Biochemist: The target is a peptidase from Halopseudomonas xinjiangensis, possibly just one domain: MRCALLGALFCWPAFTYAGRDIGQDEALRLVEQGTIESLNVLIADALERFPGRFLQAELELDDGRYIYEIEIVTQERRVMELEYDAATRELLDVDEDD

The starting antibody Fv, numbered sequentially along each chain, is: VH: QVQLVQSGAEVKKPGASVKVSCKASGYNFLEHYMNWVRQAPGQGLEWIGWIGIDVGVTKYNEKFKGRVTMTRDTSISTAYMELSRLRSDDTAVYYCATTKRLPHGALDYWGQGTLVTVSS VL: DIQMTQSPSSLSASVGDRVTITCKASQNIRKYLAWFQQKPGKAPKALIYSADNLQSGVPSRFSGSGSGTDFTLTISSLQPEDFATYYCQQGKRKPYTFGQGTKLEIK

Modelled complex:
């Protein structure tokens, strides 16, 4: 787990191993440009909807859309996978373990 | 390099239980999920479930719910799958598999497989 | 559950041929599709993740394409070591599901 204090970023799990530094640097650049929201904004929204703890996130480009995929564990010990439009903050999908 | 080493083959009678181990190395065990997948002789692949190693939370395919238990021991980087009330159609090779990319569900690295034979 | 259907179930090809294998999902899985190669008596080996990303160490003759429900694995120039069974797998929804497999045999 790496901690970052730039902008709204705090300690979170690493991005994918294949492009972690490049992926994280690119994500920060996209936030600075205003292209996407900060990951911490989406984590806060996810935890407001499903109280618990943040596990991991990934940023991807899918058909011209930036997607945050956010994984949390709820207080009820359920793993939730949420997908957000990283630019608009729209919640696109929720995959529950039930 | 990522390596998943599984316990050896097992022969069981119907009604028994089996516990297969999967020892991981070459990556951060705590940051990943361990999946279990089986393959009956001459058949395709079937996902059994996963365990989140850090949090210890599991998700099982409904087909196996009530008969499968997944656990781990983080001190020795080992995951376990126990299948109870075995039937002859549980005869299969059981694989552990993990990914370094979450939350995609891709199974990037596989153990060598453990043959479980259930016969009278 | 999301069903994954591969076509063809088997095919025969010669070394040097271009081979395509297709996989269709019963629901939109966007790019959450992986391809695996399995040789007899061996564990599956990952080839492609996220529809079109080549796994490390996999020869460049392998490529993947597609999004949504229709996906293709292509081997641009078949080599002797490529004769195996190939599986697709969706990772969008639990339970994760696999195609039934495509057996690629030497002609």
């Amino acid at each position: 787990m790496r901690c970052a204090l730039l902008g709204a970023l705090f300690c979170w799990p690493a991005f994918t191993y294949a492009g972690r530094d490049i992926g994280q640097d690119e994500a920060l650049r996209l936030v600075e440009q205003g292209t996407i929201e900060s990951l911490n904004v989406l984590i806060a929204d996810a935890l407001e909807r499903f109280p618990g703890r943040f596990l991991q996130a990934e940023l991807e480009l899918d058909d011209g859309r930036y997607i945050y995929e956010i994984e949390i564990v709820t207080q009820e010990r359920r793993v939730m996978e949420l997908e957000y439009d990283a630019a608009t903050r729209e919640l696109l999908d929720v995959d529950e373990d039930d | 390099q990522v390596q998943l080493v599984q316990s050896g083959a097992e022969v069981k009678k119907p009604g028994a239980s089996v516990k297969v181990s999967c020892k991981a190395s070459g990556y951060n065990f705590l940051e990943h999920y361990m999946n279990w997948v089986r393959q009956a002789p001459g058949q395709g692949l079937e996902w059994i479930g996963w365990i989140g190693i850090d949090v210890g939370v599991t998700k099982y395919n409904e087909k196996f719910k009530g008969r499968v238990t997944m656990t781990r021991d983080t001190s020795i980087s080992t995951a376990y799958m126990e299948l109870s009330r075995l039937r002859s159609d549980d005869t299969a090779v059981y694989y552990c598999a993990t990914t370094k990319r979450l939350p995609h569900g891709a199974l990037d690295y596989w153990g060598q497989g453990t043959l479980v034979t259930v016969s009278s | 559950d999301i069903q994954m259907t591969q076509s063809p179930s088997s095919l025969s090809a010669s070394v040097g041929d271009r081979v395509t294998i297709t996989c269709k999902a019963s629901q939109n899985i966007r790019k959450y599709l992986a391809w695996f190669q399995q040789k007899p008596g061996k564990a599956p080996k990952a080839l492609i993740y996220s529809a079109d990303n080549l796994q490390s160490g996999v020869p460049s003759r392998f490529s993947g394409s597609g999004s949504g429900t229709d996906f293709t694995l292509t081997i641009s120039s078949l080599q002797p070591e490529d004769f195996a069974t190939y599986y697709c797998q969706q990772g969008k929804r639990k339970p994760y599901t696999f195609g039934q497999g495509t057996k690629l045999e030497i002609k």

Structural biologist: All structures and binding changes here are computed predictions, not observations.

Biochemist: The first variant changes light Tyr32 to Phe and light Arg93 to Tyr. The tyrosine hydrogen-bonds to target Glu60 and Glu69, and the arginine forms a salt bridge with target Asp93. Does the pair help, hurt, or make no difference?

Structural biologist: It is predicted to hurt badly, and no reliable binding pose emerges. Removing both a hydroxyl and a positive charge probably deprives those carboxylates of partners.

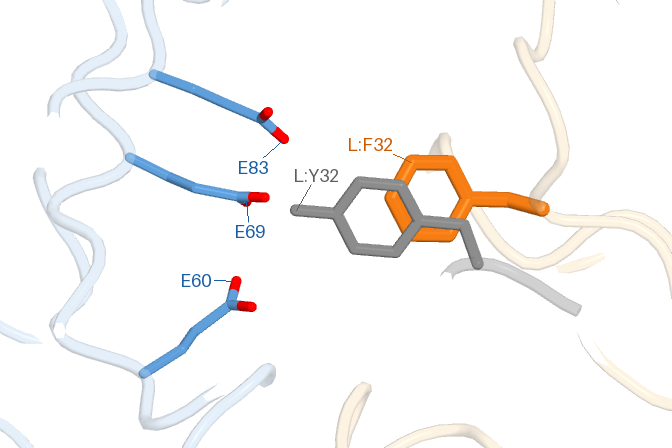
Light Tyr32 (gray) to Phe (orange), with target Glu60, Glu69 and Glu83 (blue). These views use one predicted model apiece and draw its polar contacts as dashes; only those that persist from model to model count as bonds in the text.

Biochemist: Take light Lys31 to Asn and light Asn53 to Lys. Neither original residue has a steady target contact. Would this variant outcompete the parent sequence?

Structural biologist: Plausibly yes, by prediction, and it becomes the parent sequence. Light Asn31 hydrogen-bonds to target Asp62, while light Lys53 pairs with target Asp21 and heavy Asp108 with target Arg20. The relocated positive charge may be better placed.

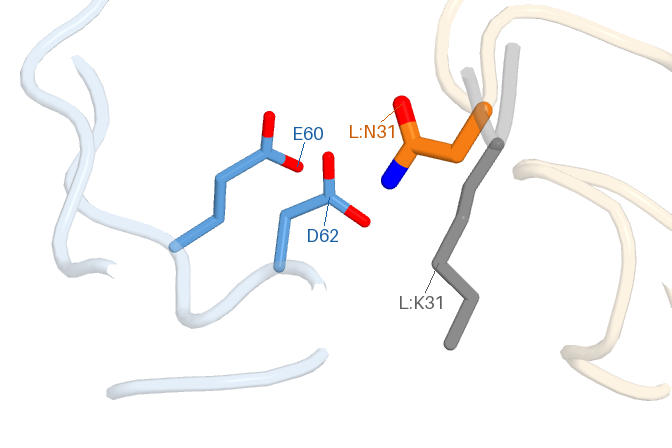
Light Lys31 to Asn, with target Glu60 and Asp62.

Biochemist: Next come heavy Lys59 to Thr, Leu102 to Tyr and Pro103 to Thr, plus light Arg93 to Ile. On the target, the lysine touches Asp97, the leucine Gln56, Ala57 and Glu71, the proline Glu69 and Glu81, and the arginine Asp93. Should binding rise or fall?

Structural biologist: It is expected to fall sharply, with no dependable pose. Losing two positive charges against an acidic surface could contribute, as could reshaping CDR-H3.

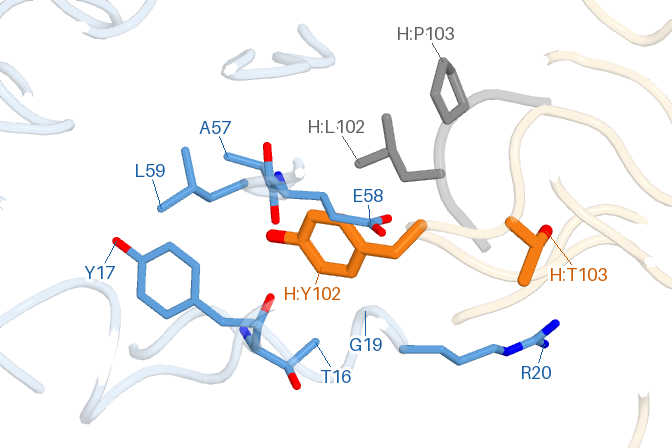
Heavy Leu102 to Tyr and Pro103 to Thr, with target Arg20, Ala57 and Glu58.

Biochemist: How would you rate heavy Pro103 to Leu alone, giving up the proline that rests against target Glu69 and Glu81?

Structural biologist: It hurts predicted binding. The leucine only grazes target Glu58, so here it seems to sacrifice proline's packing and rigidity for little return.

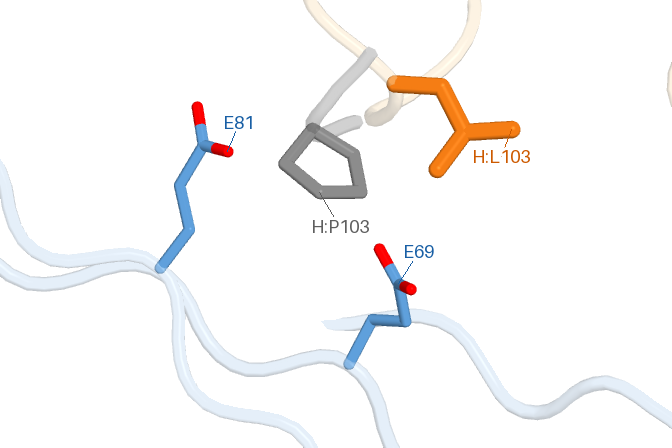
Heavy Pro103 to Leu, with target Glu69 and Glu81.

Biochemist: Now light Tyr32 to Phe with light Arg93 to Ile. The tyrosine currently hydrogen-bonds to target Glu69 and Glu83, and the arginine pairs with target Asp93. Would this beat the parent sequence?

Structural biologist: No, it is predicted to lose heavily, without a convincing pose. Lost polar contacts are again the likely cause, though neither mutation is isolated.

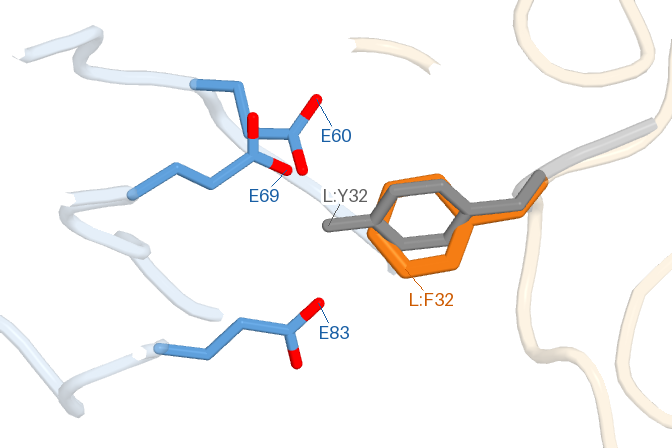
Light Tyr32 to Phe, beside target Glu60, Glu69 and Glu83.

Biochemist: Would light Tyr32 to His, at that same contact with target Glu69 and Glu83, raise or lower binding?

Structural biologist: Raise it, the prediction says, and the mutation is carried forward. Histidine keeps both hydrogen bonds, and its smaller polar ring may fit more comfortably among the carboxylates.

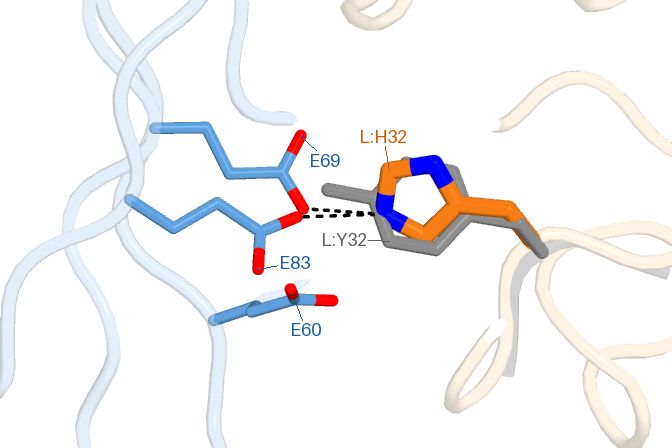
Light Tyr32 to His, with target Glu60, Glu69 and Glu83.

Biochemist: Consider heavy Leu102 to Pro and Pro103 to Leu. The leucine lies against target Gln56, Ala57, Glu69 and Glu71, with a backbone hydrogen bond to Glu58; the proline skims target Glu69 and Glu81. Helpful, harmful, or neutral?

Structural biologist: Harmful, as modelled. Heavy Leu103 takes over much of the packing, but heavy Pro102 keeps only target Gln56. The backbone hydrogen bond disappears, and moving the proline may constrain the loop unfavorably.

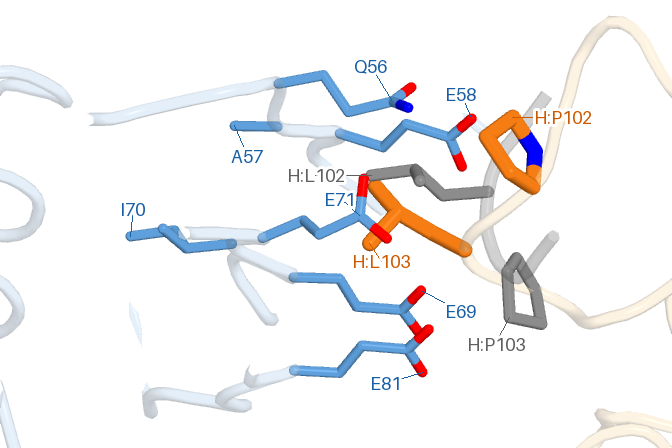
Heavy Leu102 to Pro and Pro103 to Leu, with target Gln56, Glu58, Glu69 and Glu71.

Biochemist: Another variant combines heavy Val57 to Tyr with light Arg30 to Tyr, Asn31 to Lys and Lys92 to Tyr. On the target, the valine touches Arg77 and Val79, and the asparagine Asp62. The arginine bridges Glu60, Asp62, Glu69 and Glu83, and the lysine Glu83 and Asp93. Would it outcompete the parent sequence?

Structural biologist: No, it is expected to fall far behind, and its placement is uncertain. Tyrosines probably cannot stand in for that salt-bridge network.

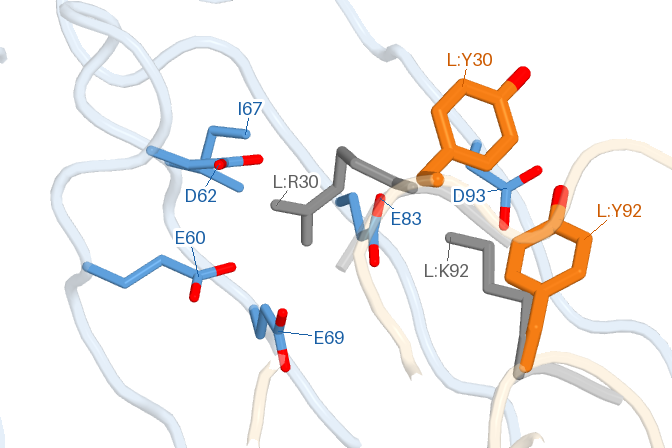
Light Arg30 to Tyr and Lys92 to Tyr, with target Glu60, Asp62, Glu69, Glu83 and Asp93.

Biochemist: What about heavy Val55 to Ile and Lys100 to Phe? The valine's backbone hydrogen-bonds to target Arg77, and the lysine brushes target Ala18. Does binding go up or down?

Structural biologist: Neither; predicted binding is about unchanged, so the parent sequence stays. The isoleucine keeps the bond and reaches target Leu55. The phenylalanine meets target Arg20, which loses its salt bridge to heavy Asp108, so gains and losses may cancel.

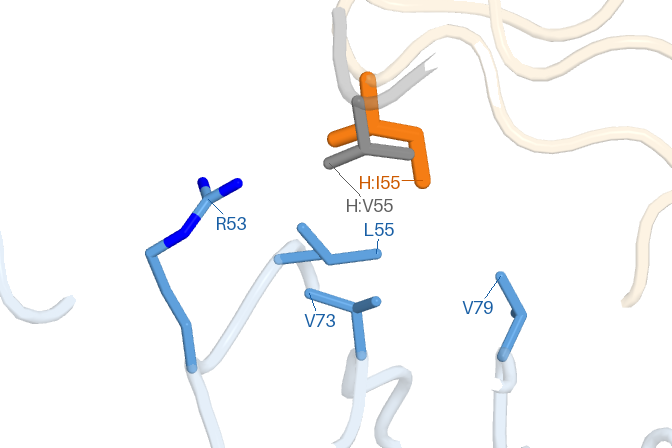
Heavy Val55 to Ile, with target Leu55, Val73 and Val79.

Biochemist: Heavy Val55 to Ile returns with heavy Gly56 to Asp, heavy Pro103 to Leu and light Asp52 to Thr. The valine bonds to target Arg77, which the glycine grazes; the proline skims target Glu69 and Glu81; the aspartate has no stable contact. Your rating?

Structural biologist: The set is predicted to help, and it all enters the parent sequence. Heavy Ile55 meets target Leu55, heavy Asp56 adds a backbone hydrogen bond to target Arg77, and heavy Leu103 rests on target Glu58. That leucine is unfavorable alone in an earlier background, so its companions may compensate, but no single mutation can take the credit.

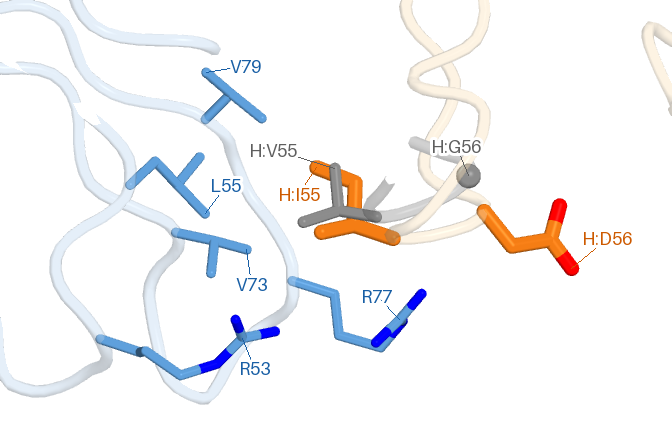
Heavy Val55 to Ile and Gly56 to Asp, with target Leu55, Val73 and Arg77.

Biochemist: Would heavy Leu102 to Ile, where the leucine now touches target Ala18 and Gln56, win against the parent sequence?

Structural biologist: Plausibly not; they are modelled as evenly matched, and it is not kept. Isoleucine touches target Gln56 and Glu71, apparently a comparable fit for a similar side chain.

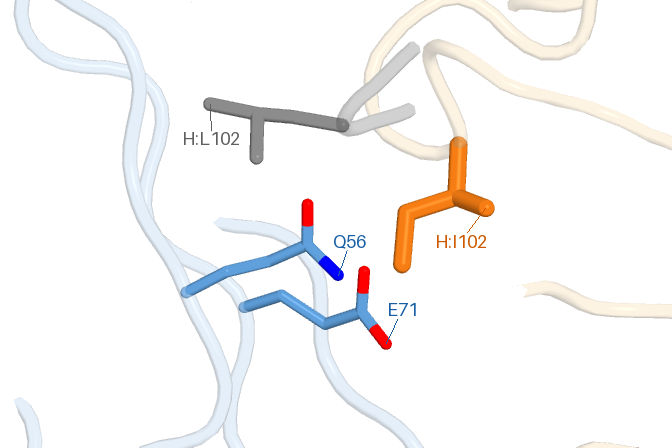
Heavy Leu102 to Ile, with target Gln56 and Glu71.

Biochemist: Now heavy Ile55 to Leu, Asp56 to Glu and Leu103 to Tyr, with light Arg93 to Tyr. The heavy residues engage target Leu55, Arg77 and Glu58, and the arginine target Asp93 and Asp95. Higher or lower binding?

Structural biologist: Lower, by prediction. Heavy Leu55 shifts to target Val73, heavy Glu56 loses the bond to target Arg77, and heavy Tyr103 meets target Glu81. Light Tyr93 offers target Asp93 a hydrogen bond instead of a salt bridge. The diminished polar contacts may be responsible.

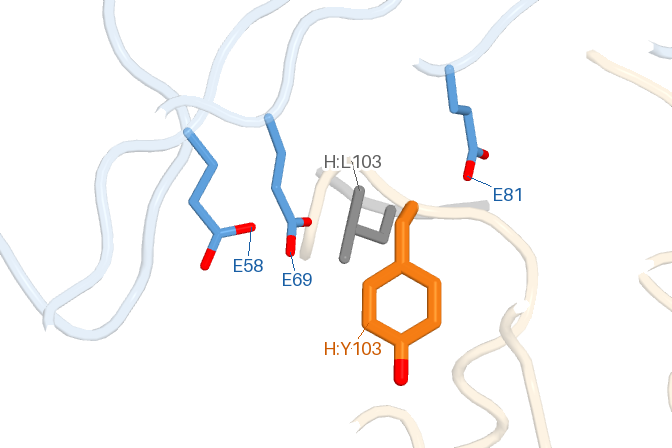
Heavy Leu103 to Tyr, with target Glu58, Glu69 and Glu81.

Biochemist: Light Tyr49 to Leu replaces a framework residue that scarcely reaches target Arg20. Does it help or hurt?

Structural biologist: It is computed to be neutral and is left behind. Leucine makes no lasting target contact, suggesting the tyrosine contributes little.

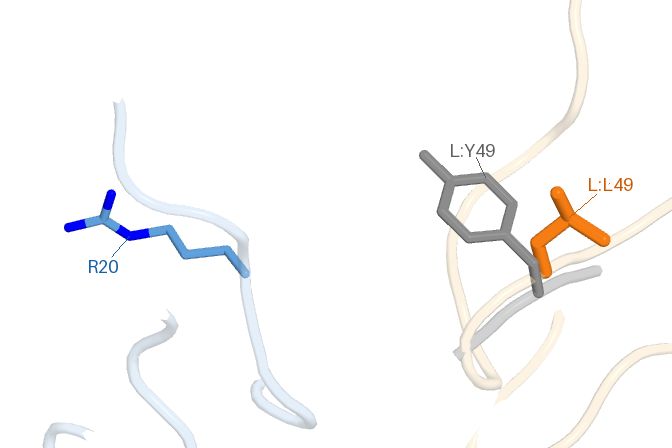
Light Tyr49 to Leu, with target Arg20.

Biochemist: Take heavy Tyr33 to Trp and Leu103 to Ile, with light Lys92 to His and Tyr96 to Lys. Heavy Tyr33 hydrogen-bonds to target Glu71, the leucine touches target Glu58, the lysine bridges target Glu83 and Asp93, and light Tyr96 has no steady contact. Would this outcompete the parent sequence?

Structural biologist: No, it is predicted to lose by a wide margin. Tryptophan moves to target Val79 and isoleucine to target Glu71, histidine only brushes target Asp93 and Asp95, and the new lysine finds no target partner. The missing hydrogen bond and salt bridges probably matter.

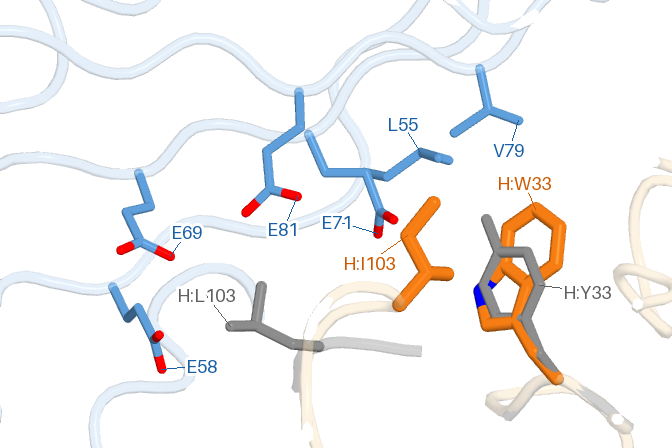
Heavy Leu103 to Ile and Tyr33 to Trp, with target Glu58, Glu71 and Val79.

Biochemist: Next is heavy Ile55 to Ala with light Arg30 to Leu, Asn31 to Leu and Lys92 to Asn. On the target, the isoleucine contacts Leu55 and Arg77, the asparagine bonds to Glu60, and the basic pair bridges the acidic cluster around Glu83. Which way does binding move?

Structural biologist: Steeply down in the prediction, with no trustworthy pose. Leucines are probably poor company for carboxylates stripped of their countercharges.

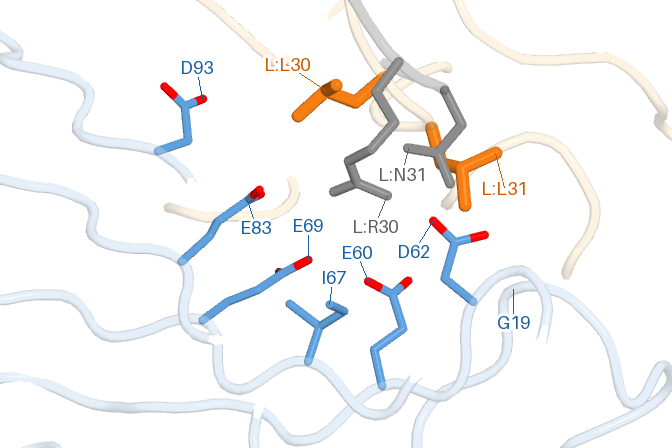
Light Arg30 to Leu and Asn31 to Leu, with target Glu60, Asp62, Glu69 and Glu83.

Biochemist: How do you rate heavy Leu102 to Phe with light Arg30 to Lys? The leucine touches target Ala18 and Gln56, and the arginine bridges target Glu60, Asp62, Glu69 and Glu83.

Structural biologist: It hurts modelled binding greatly. Phenylalanine packs broadly, including against target Gln56, Glu69 and Glu81, but lysine retains only the Glu83 bridge. Arginine's wide guanidinium group may be needed to span the cluster, or the bulky ring may shift the interface.

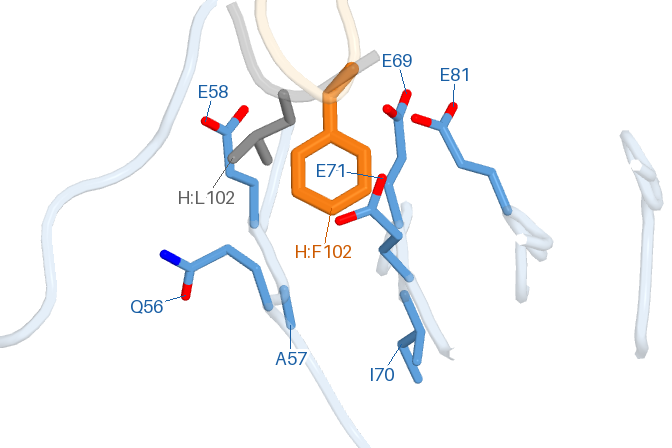
Heavy Leu102 to Phe, with target Gln56, Glu58, Glu69, Glu71 and Glu81.

Biochemist: Would light Lys94 to His, where the lysine pairs with target Asp95, beat the parent sequence?

Structural biologist: Plausibly not; they are predicted to be about level, so lysine stays. Histidine hardly reaches target Asp95, suggesting this salt bridge is dispensable.

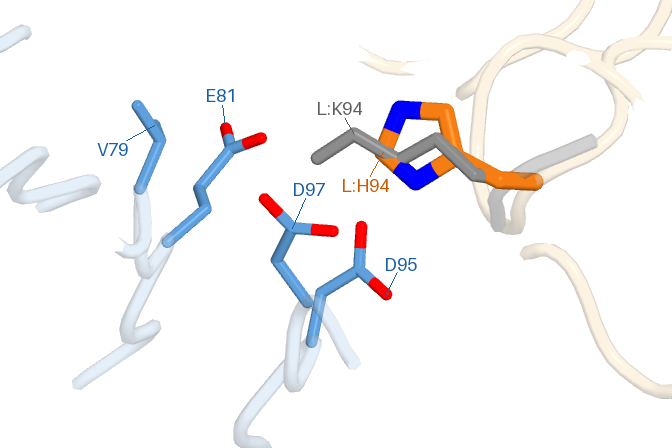
Light Lys94 to His, with target Glu81, Asp95 and Asp97.

Biochemist: Which design comes out best overall?

Structural biologist: The one carrying heavy Ile55, Asp56 and Leu103 with light Asn31, His32, Thr52 and Lys53. Its interface is confidently modelled, and its predicted binding is far better than the starting design's.

Its sequence is: VH: QVQLVQSGAEVKKPGASVKVSCKASGYNFLEHYMNWVRQAPGQGLEWIGWIGIDIDVTKYNEKFKGRVTMTRDTSISTAYMELSRLRSDDTAVYYCATTKRLLHGALDYWGQGTLVTVSS VL: DIQMTQSPSSLSASVGDRVTITCKASQNIRNHLAWFQQKPGKAPKALIYSATKLQSGVPSRFSGSGSGTDFTLTISSLQPEDFATYYCQQGKRKPYTFGQGTKLEIK

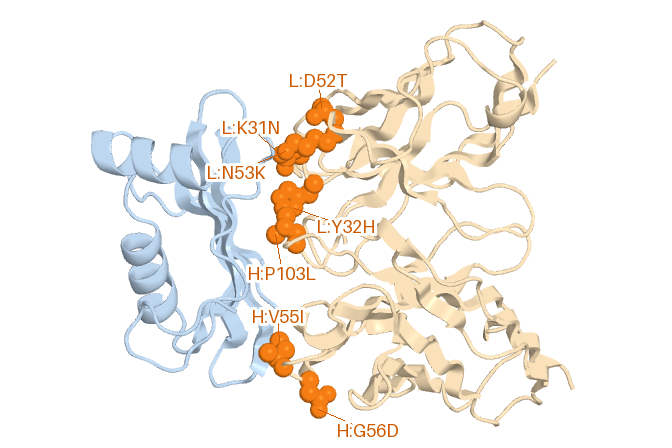
The final complex, with the target pale blue, the binder pale orange and side chains that differ from the start as orange spheres.

Biochemist: So what does this target want from a binder?

Structural biologist: The predictions favor well-placed positive charges and hydrogen-bond donors against its acidic strands. That means light Arg30 spanning target Glu60, Asp62, Glu69 and Glu83, light Lys92 and Arg93 around target Asp93, and heavy Tyr33 on target Glu71. At light position 32, histidine is preferred to tyrosine.

They also favor aliphatic packing, with heavy Ile55 on target Leu55 and leucine or isoleucine at heavy 102 on target Gln56, alongside CDR-H2 backbone bonds to target Arg77. Leucine at heavy 103 is favored only as part of its combination, while light 49 and 94 tolerate the substitutions tried.

They disfavor replacing light Arg30, Lys92 or Arg93 with uncharged residues, removing the donor at light 32, and putting aromatics or proline at heavy 102. Even lysine may not suffice at light 30. Those warnings all come from combined mutations, so each position's share remains an inference.